Designing a minibinder against a MaoC-like dehydratase

The target is a MaoC-like dehydratase from Pseudomonadota.

Target sequence: MMRDFLNGLVGTSAVFSRTVSETDVSGFAQITGDDHPNHTDESYARSVGLGGRVAQGALLVGFIAGASSRYLEQVGRPAVSYGYDNVRFLNLVGIGDRLEIIYEITGVDHAKNNAAATVHITNERGELVAAGTNILHFTSS

Starting binder: SREVQRAILEDEIRVLERALELLERRARAAAPGMTEEEAERYRRKGRSYRKLIREKKEAYRALQ

This is the structural model for those sequences.
């Protein structure tokens, strides 16, 4: 039953790691057009106090999408990403930063067959660099 | 502006406090069988989250 299935998801999670590479940031700029000099020009980024090039916030949302894919492999039921809520970027992410993404189901909405995943991204120093919610919609049965 | 800065800090504090709650819950759930390395990772994150929350609250008070 869908209700019992969704309730059983609460507390389940996926955890995985990513190291941010120069080609991640430059490739994301090329693909998306987000090529602001904050992300692409080392001298500019230093001149404005960022300490060097920083990853695009939307790239980190892309890593959240990767986490959702790993989570859905574990679940093995059809679902789509319905949306993202309250995504915030709390610390800058540089090239070479090692990130851990924790993706945990913390709530369900039975009226819509949705599950809400709370997502936290931390760096190797233990700092929270991003947080938000990803909403999964389970499409049948 | 000061009002905008205050609103941003309030939002960040809320996000961080929710993150700390999840971290603590996950640490409690993982405590049985937790290695010392795992425990230290949880403690490091906890120290970092609490430090940032404290800093944001201090900045918020400075705008009052």
């Amino acid at each position: 039953m869908m209700r019992d299935f969704l309730n059983g998801l609460v507390g389940t999670s996926a955890v995985f790691s990513r190291t941010v590479s120069e080609t991640d940031v430059s490739g994301f700029a090329q693909i998306t057009g987000d090529d602001h000099p904050n992300h692409t020009d080392e001298s500019y980024a230093r001149s404005v106090g960022l300490g060097g090039r920083v990853a695009q916030g939307a790239l980190l949302v892309g890593f959240i999408a990767g986490a959702s894919s790993r989570y859905l492999e574990q679940v093995g039921r059809p679902a789509v990403s319905y949306g993202y809520d309250n995504v915030r970027f709390l610390n800058l992410v540089g090239i070479g930063d090692r990130l851990e993404i924790i993706y945990e189901i913390t709530g369900v909405d039975h009226a819509k067959n949705n599950a809400a995943a709370t997502v936290h991204i931390t760096n190797e120093r233990g700092e929270l660099v991003a947080a938000g919610t990803n909403i999964l919609h389970f499409t049948s049965s | 502006s000061r009002e905008v800065q205050r609103a941003i800090l309030e939002d960040e504090i809320r996000v961080l406090e929710r993150a700390l709650e999840l971290l603590e819950r996950r640490a409690r759930a993982a405590a049985p069988g937790m290695t010392e390395e795992e425990a230290e990772r949880y403690r490091r994150k906890g120290r970092s989250y609490r430090k940032l929350i404290r800093e944001k609250k201090e900045a918020y008070r400075a705008l009052q």

Every structure and every effect on binding described here is a computer prediction, not a measurement.

1. What does A19F/R25E/R44I do to the starting binder, our first baseline? In helix 1, Ala19 rests against target His120 and Arg25 forms a salt bridge with target Glu104; in helix 2, Arg44 hydrogen-bonds to the backbone of target Glu124 and touches Arg125. The combination is expected to hurt badly, and no reliable bound structure emerges. Crowding by the phenylalanine, repulsion between glutamates and a lost hydrogen bond are all plausible causes.

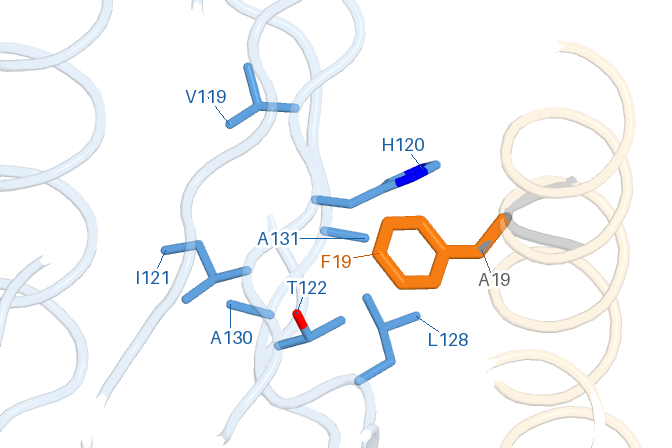
A19F overlaid on the baseline pose near target His120, Leu128 and Ala131, with the old side chain gray, the new one orange and target residues blue. The close-ups each come from a single predicted structure, whose polar contacts are dashed; only those that persist from model to model count as bonds in the text.

2. How does A19V/K45D fare? Binder Ala19 meets target His120, while Lys45, in helix 2, pairs with target Glu100 and lies against Thr122 and Gly126. This step is expected to hurt greatly, leaving the binder's placement uncertain. Aspartate would put a negative charge near Glu100, though the branched valine may share the blame.

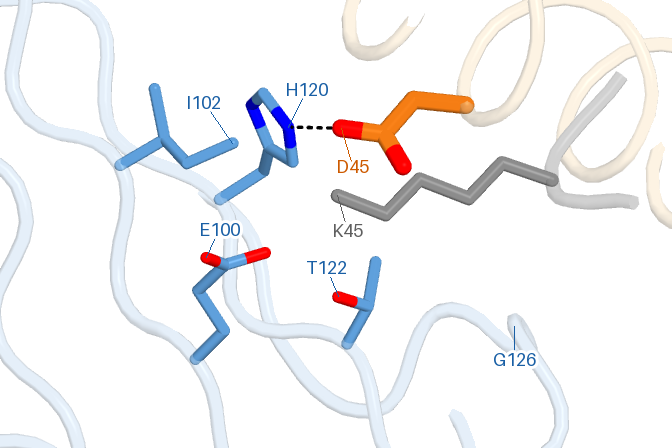
K45D with target Glu100, Thr122 and Gly126.

3. What if helix 1 takes V15Y/L22H/R25N? Val15 touches target Arg88, Leu22 covers target Thr118 and His120, and Arg25 pairs with target Glu104. Together the mutations are expected to hurt severely. There is no dependable complex to inspect, but replacing two aliphatic side chains with more polar rings may spoil the fit.

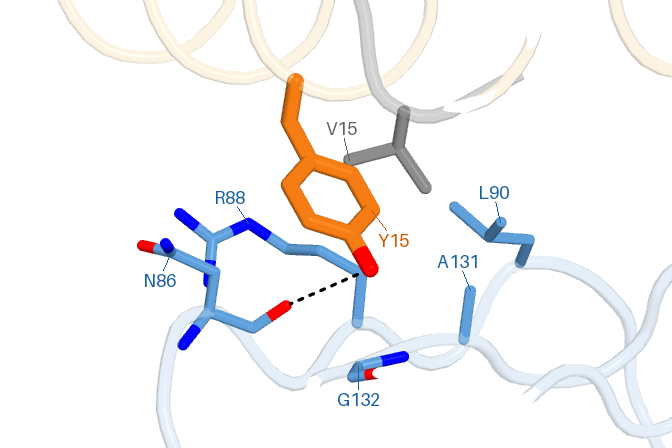
V15Y with target Arg88, Leu90 and Ala131.

4. What comes of R26L/R44M/S48N? Arg26, in helix 1, hydrogen-bonds to target Ser13, touches Ile102 and pairs with Glu104. In helix 2, Arg44 and Ser48 hydrogen-bond to the target backbone at Glu124 and Gly126, respectively. The set is expected to hurt, though less than the earlier steps, and gives no trustworthy pose. Leucine and methionine cannot reproduce the arginines' polar bonds, which may explain the setback.

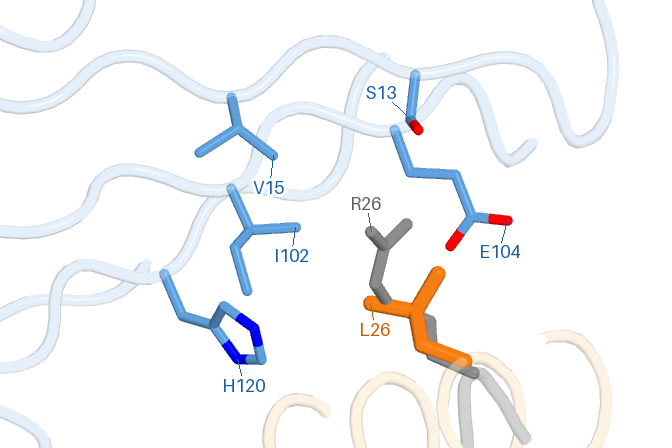
R26L with target Ser13, Ile102 and Glu104.

5. How does the baseline respond to D11K/R25L? Both helix 1 residues form salt bridges, Asp11 with target Arg88 and Arg25 with target Glu104. The pair is expected to hurt a great deal, and the modelled binder finds no clear position. Lysine facing Arg88 would turn attraction into repulsion, a likely cause that this step does not isolate.

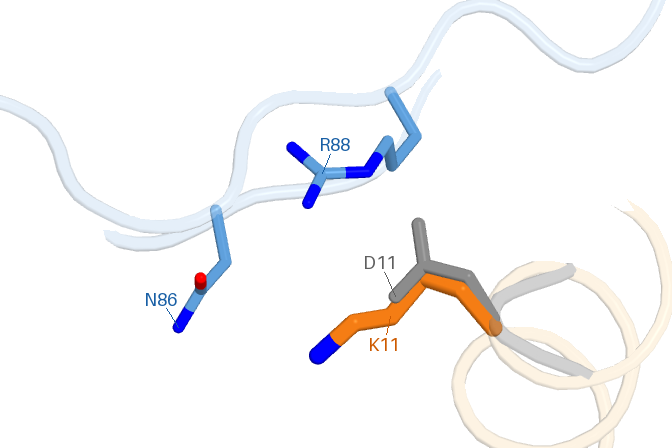
D11K overlaid on the baseline pose near target Asn86 and Arg88.

6. What is the effect of D11Y/E12V/A19H? Along helix 1, Asp11 pairs with target Arg88, Glu12 leans on target Leu90, and Ala19 meets target His120. These mutations are expected to hurt heavily. No reliable contacts can be read, but tyrosine removes the charge that complements Arg88, and histidine may need more room than alanine leaves.

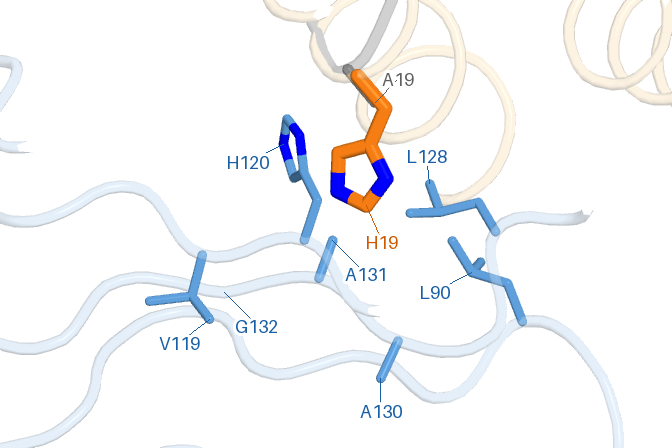
A19H overlaid on the baseline pose near target His120, Leu128 and Ala131.

7. Where does E12Y/A19Q lead? Binder Glu12 and Ala19 touch target Leu90 and His120, respectively. The step is expected to hurt sharply, with no convincing bound arrangement. Both side chains grow, so they could be holding helix 1 away from the target.

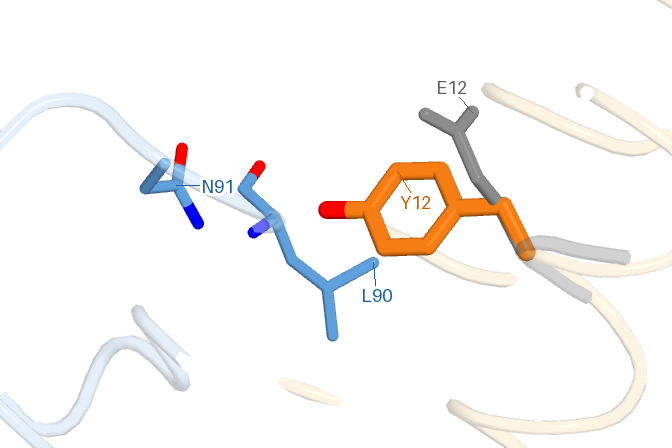
E12Y overlaid on the baseline pose near target Leu90 and Asn91.

8. What happens with L16M/A19T/Y49E? In helix 1, Leu16 contacts target Leu90 and Ala19 target His120; in helix 2, Tyr49 lies across target Thr122 and Leu128. The trio is expected to hurt badly, and the complex is unresolved. Trading an aromatic ring for a charge beside nonpolar Leu128 looks costly, although either other mutation could contribute.

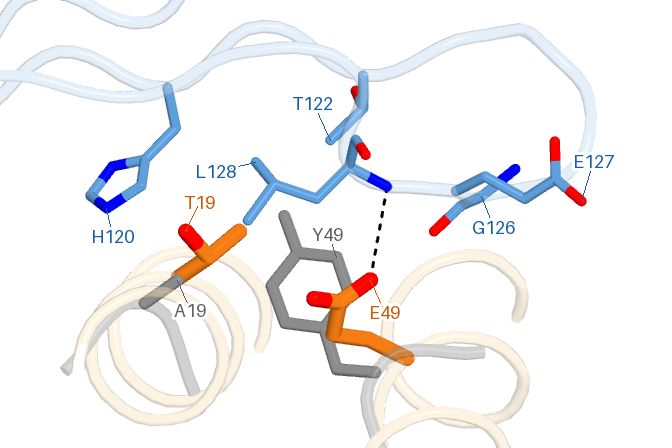
A19T/Y49E with target His120, Thr122 and Leu128.

9. What does A29R do on its own? Ala29, in helix 1, has no lasting contact with the target. The mutation is expected to help, and it joins the baseline. Arg29 forms a salt bridge with target Glu104, while binder Arg25 gives up its own bridge to that residue. The glutamate thus changes partners, perhaps because position 29 offers an arginine a better approach.

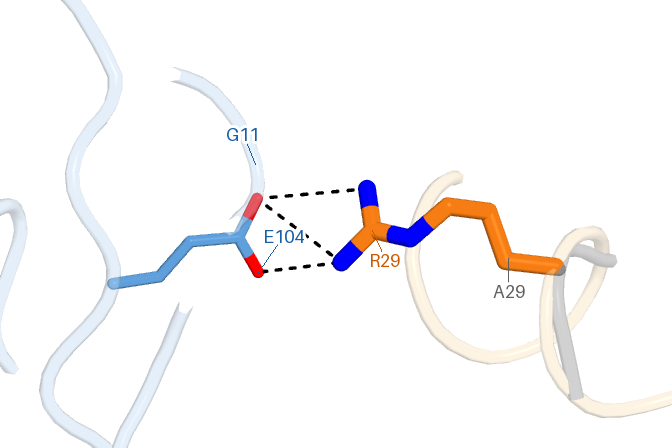
A29R with target Gly11 and Glu104.

10. How does V15A/A19S/S48E compare with this baseline? Binder Val15 touches target Arg88, Ala19 meets target His120, and Ser48 hydrogen-bonds to the backbone of target Gly126 while touching Glu127. The combination is expected to hurt greatly and yields no dependable pose. Shrinking residue 15 may sacrifice packing, and the new glutamate may repel Glu127.

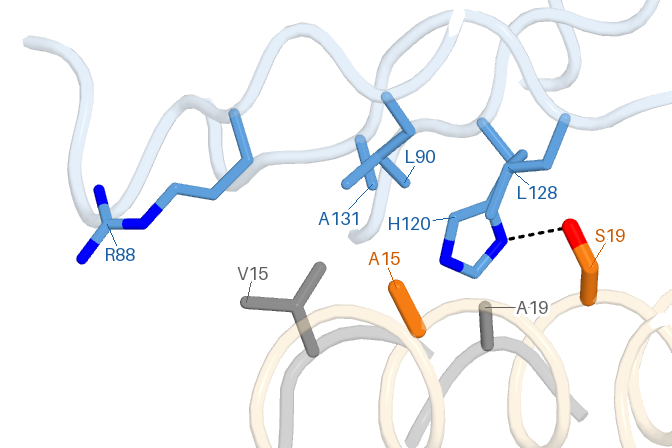
V15A/A19S with target Arg88, Leu90 and His120.

11. What about A19S/S48A? Binder Ala19 sits against target His120, and Ser48 against target Gly126 and Glu127. This pair is expected to hurt severely, again leaving the binding arrangement in doubt. One mutation adds a hydroxyl to the interface and the other removes one; this step alone cannot say which matters.

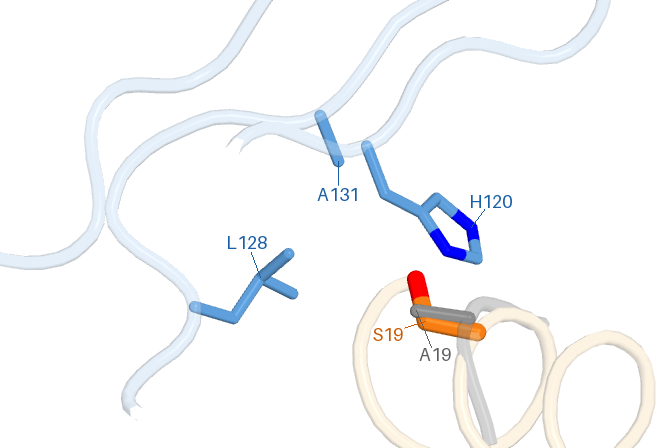
A19S overlaid on the baseline pose near target His120, Leu128 and Ala131.

12. What follows from V15D/R44S/Y49M? Binder Val15 contacts target Arg88, Arg44 now lies along target Arg125 and Gly126, and Tyr49 covers target Thr122 and Leu128. The step is expected to hurt a great deal, with no credible complex. Aspartate could in principle pair with Arg88, but lost packing at these positions may outweigh any such attraction.

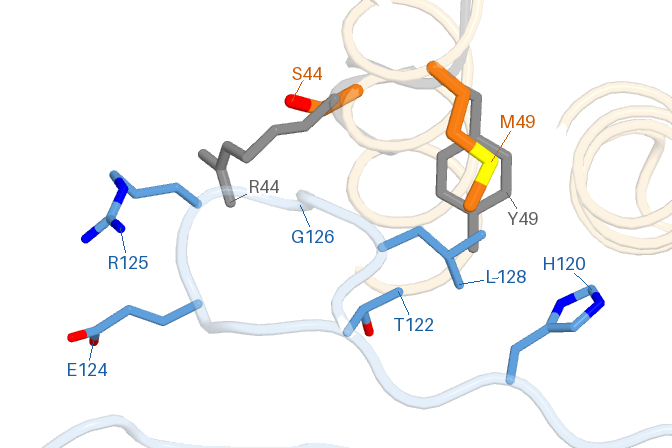
R44S/Y49M overlaid on the baseline pose near target Thr122, Arg125 and Leu128.

13. What if helix 2 takes S48A/Y49F? Ser48 hydrogen-bonds to the backbone of target Gly126 and touches Glu127, while Tyr49 rests on target Thr122 and Leu128. The pair is expected to help, and both mutations enter the baseline. Ala48 nestles against Gly126 and Glu127 without the hydrogen bond, and Phe49 keeps the tyrosine's partners. Shedding hydroxyls may make this patch easier to bury, though neither mutation can be credited separately.

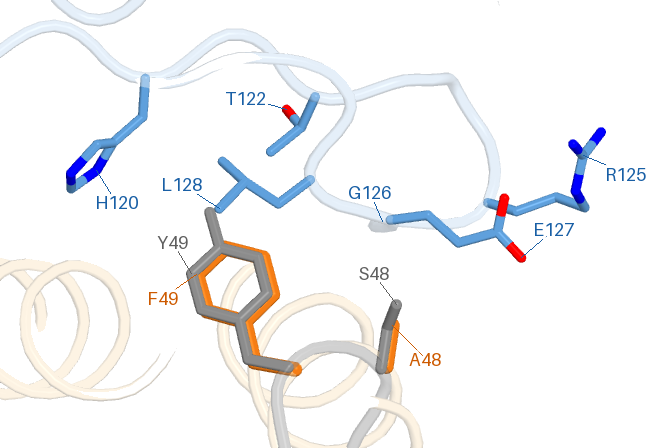
S48A/Y49F with target Thr122, Gly126, Glu127 and Leu128.

14. How does A19S behave alone? The methyl group of binder Ala19 lies against target His120. This single mutation is expected to hurt badly, and no reliable pose remains. Here the serine itself is responsible, possibly because, with these neighbors, its hydroxyl is buried without a well-placed partner.

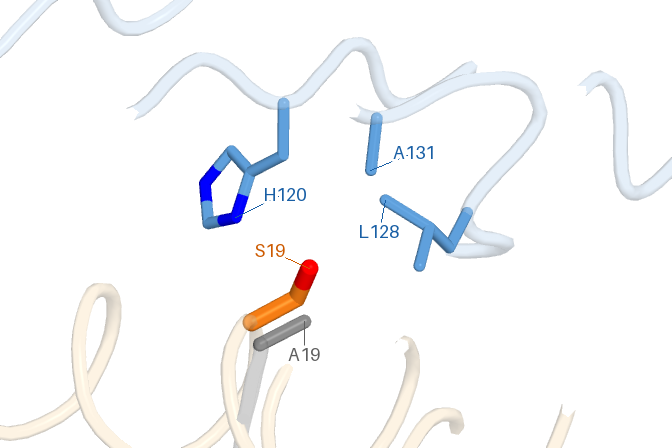
A19S with target His120, Leu128 and Ala131.

15. What does R47S bring? Arg47, in helix 2, makes no persistent contact with the target. The mutation is expected to make little difference, so the baseline keeps its arginine. Ser47 does not engage the target either, which suggests a position outside the interface.

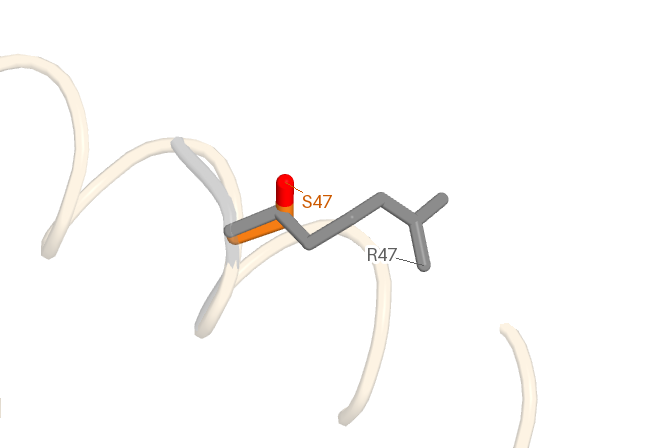
R47S, with no target residue close enough to be drawn.

16. How does V15I/A19S/L52A fare? Binder Val15 touches target Arg88, Ala19 meets target His120, and Leu52, in helix 2, only grazes target Asn91. The combination is expected to help and becomes the baseline. Ile15 reaches target Leu90 as well as Arg88, Ser19 both touches and hydrogen-bonds to His120, and Ala52 has no regular partner. Elsewhere, binder Glu12 loses contact with target Leu90, and binder Arg44 with target Gly126. Since A19S alone is unfavorable, V15I, L52A or both may seat the binder so that the hydroxyl finds its partner.

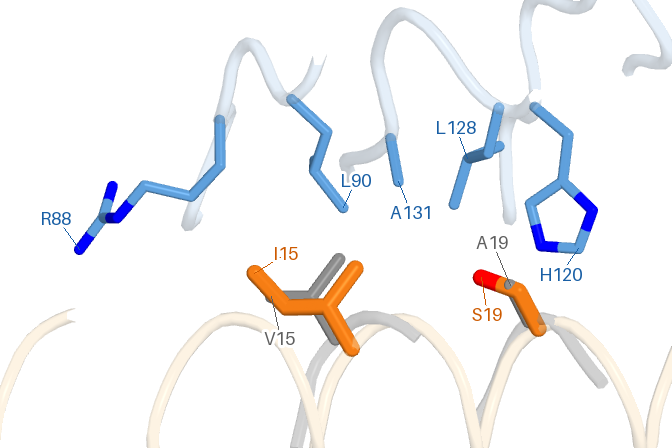
V15I/A19S with target Arg88, Leu90 and His120.

17. What is the effect of K45L? Binder Lys45 forms a salt bridge with target Glu100 and runs alongside Thr122 and Gly126. The mutation is expected to hurt greatly and is not kept. No trustworthy complex is predicted; leucine offers nonpolar surface but lacks lysine's reach and charge, so losing the bridge is the likely cause.

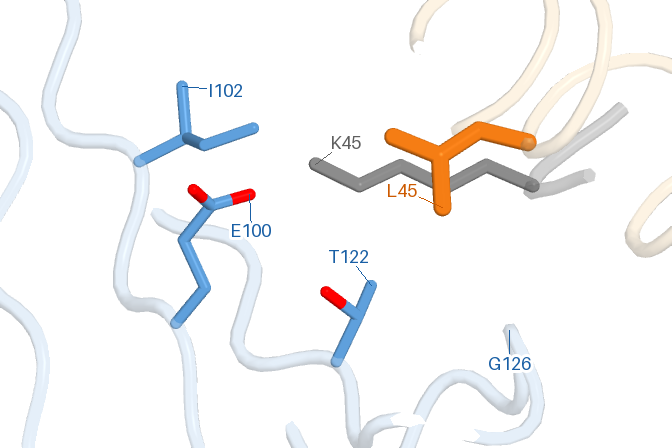
K45L with target Glu100, Thr122 and Gly126.

The best design overall comes from step 16 and carries V15I/A19S/A29R/S48A/Y49F/L52A. Together these mutations are expected to help greatly relative to the start, and the interface is modelled with confidence.

Final binder: SREVQRAILEDEIRILERSLELLERRARRAAPGMTEEEAERYRRKGRAFRKAIREKKEAYRALQ

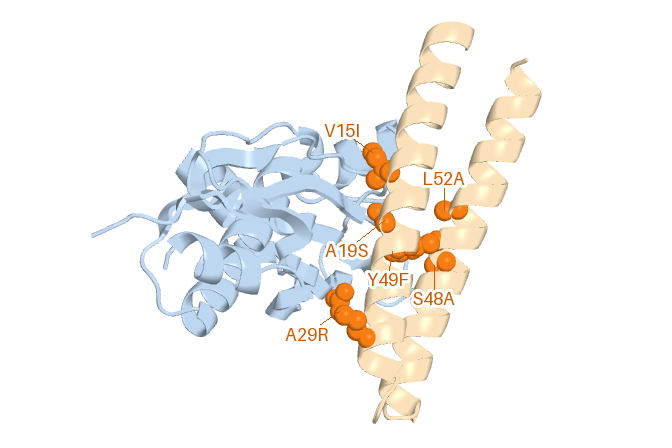
The whole final complex, with the target pale blue, the binder pale orange and the side chains that differ from the start as orange spheres.

Against this target, the predictions favor a closely fitted, largely nonpolar center flanked by complementary charges. On helix 1, that means aliphatic side chains: Ile15 against target Arg88 and Leu90, Leu16 against target Leu90 and Leu128, and Leu22 against the target strand bearing Thr118 and His120. On helix 2, small Ala48 fits the target loop at Gly126 and Glu127, while aromatic Phe49 covers target Thr122 and Leu128.

Among the charges, single mutations support binder Lys45 opposite target Glu100 and binder Arg29 opposite target Glu104. Binder Arg26 and Asp11 also keep salt bridges, to target Glu104 and Arg88 respectively, and binder Arg44 touches target Arg125, but these three are only ever changed alongside other residues.

The predictions favor a small side chain at binder position 19: alanine, or serine when accompanied by V15I/L52A. Every design with something larger there fares poorly, as do those that reverse a salt-bridging charge or put an acid at binder position 15, 48 or 49. These are the changes to avoid, with the caution that each comes bundled with other mutations, and that a residue's predicted effect can depend on the rest of the design.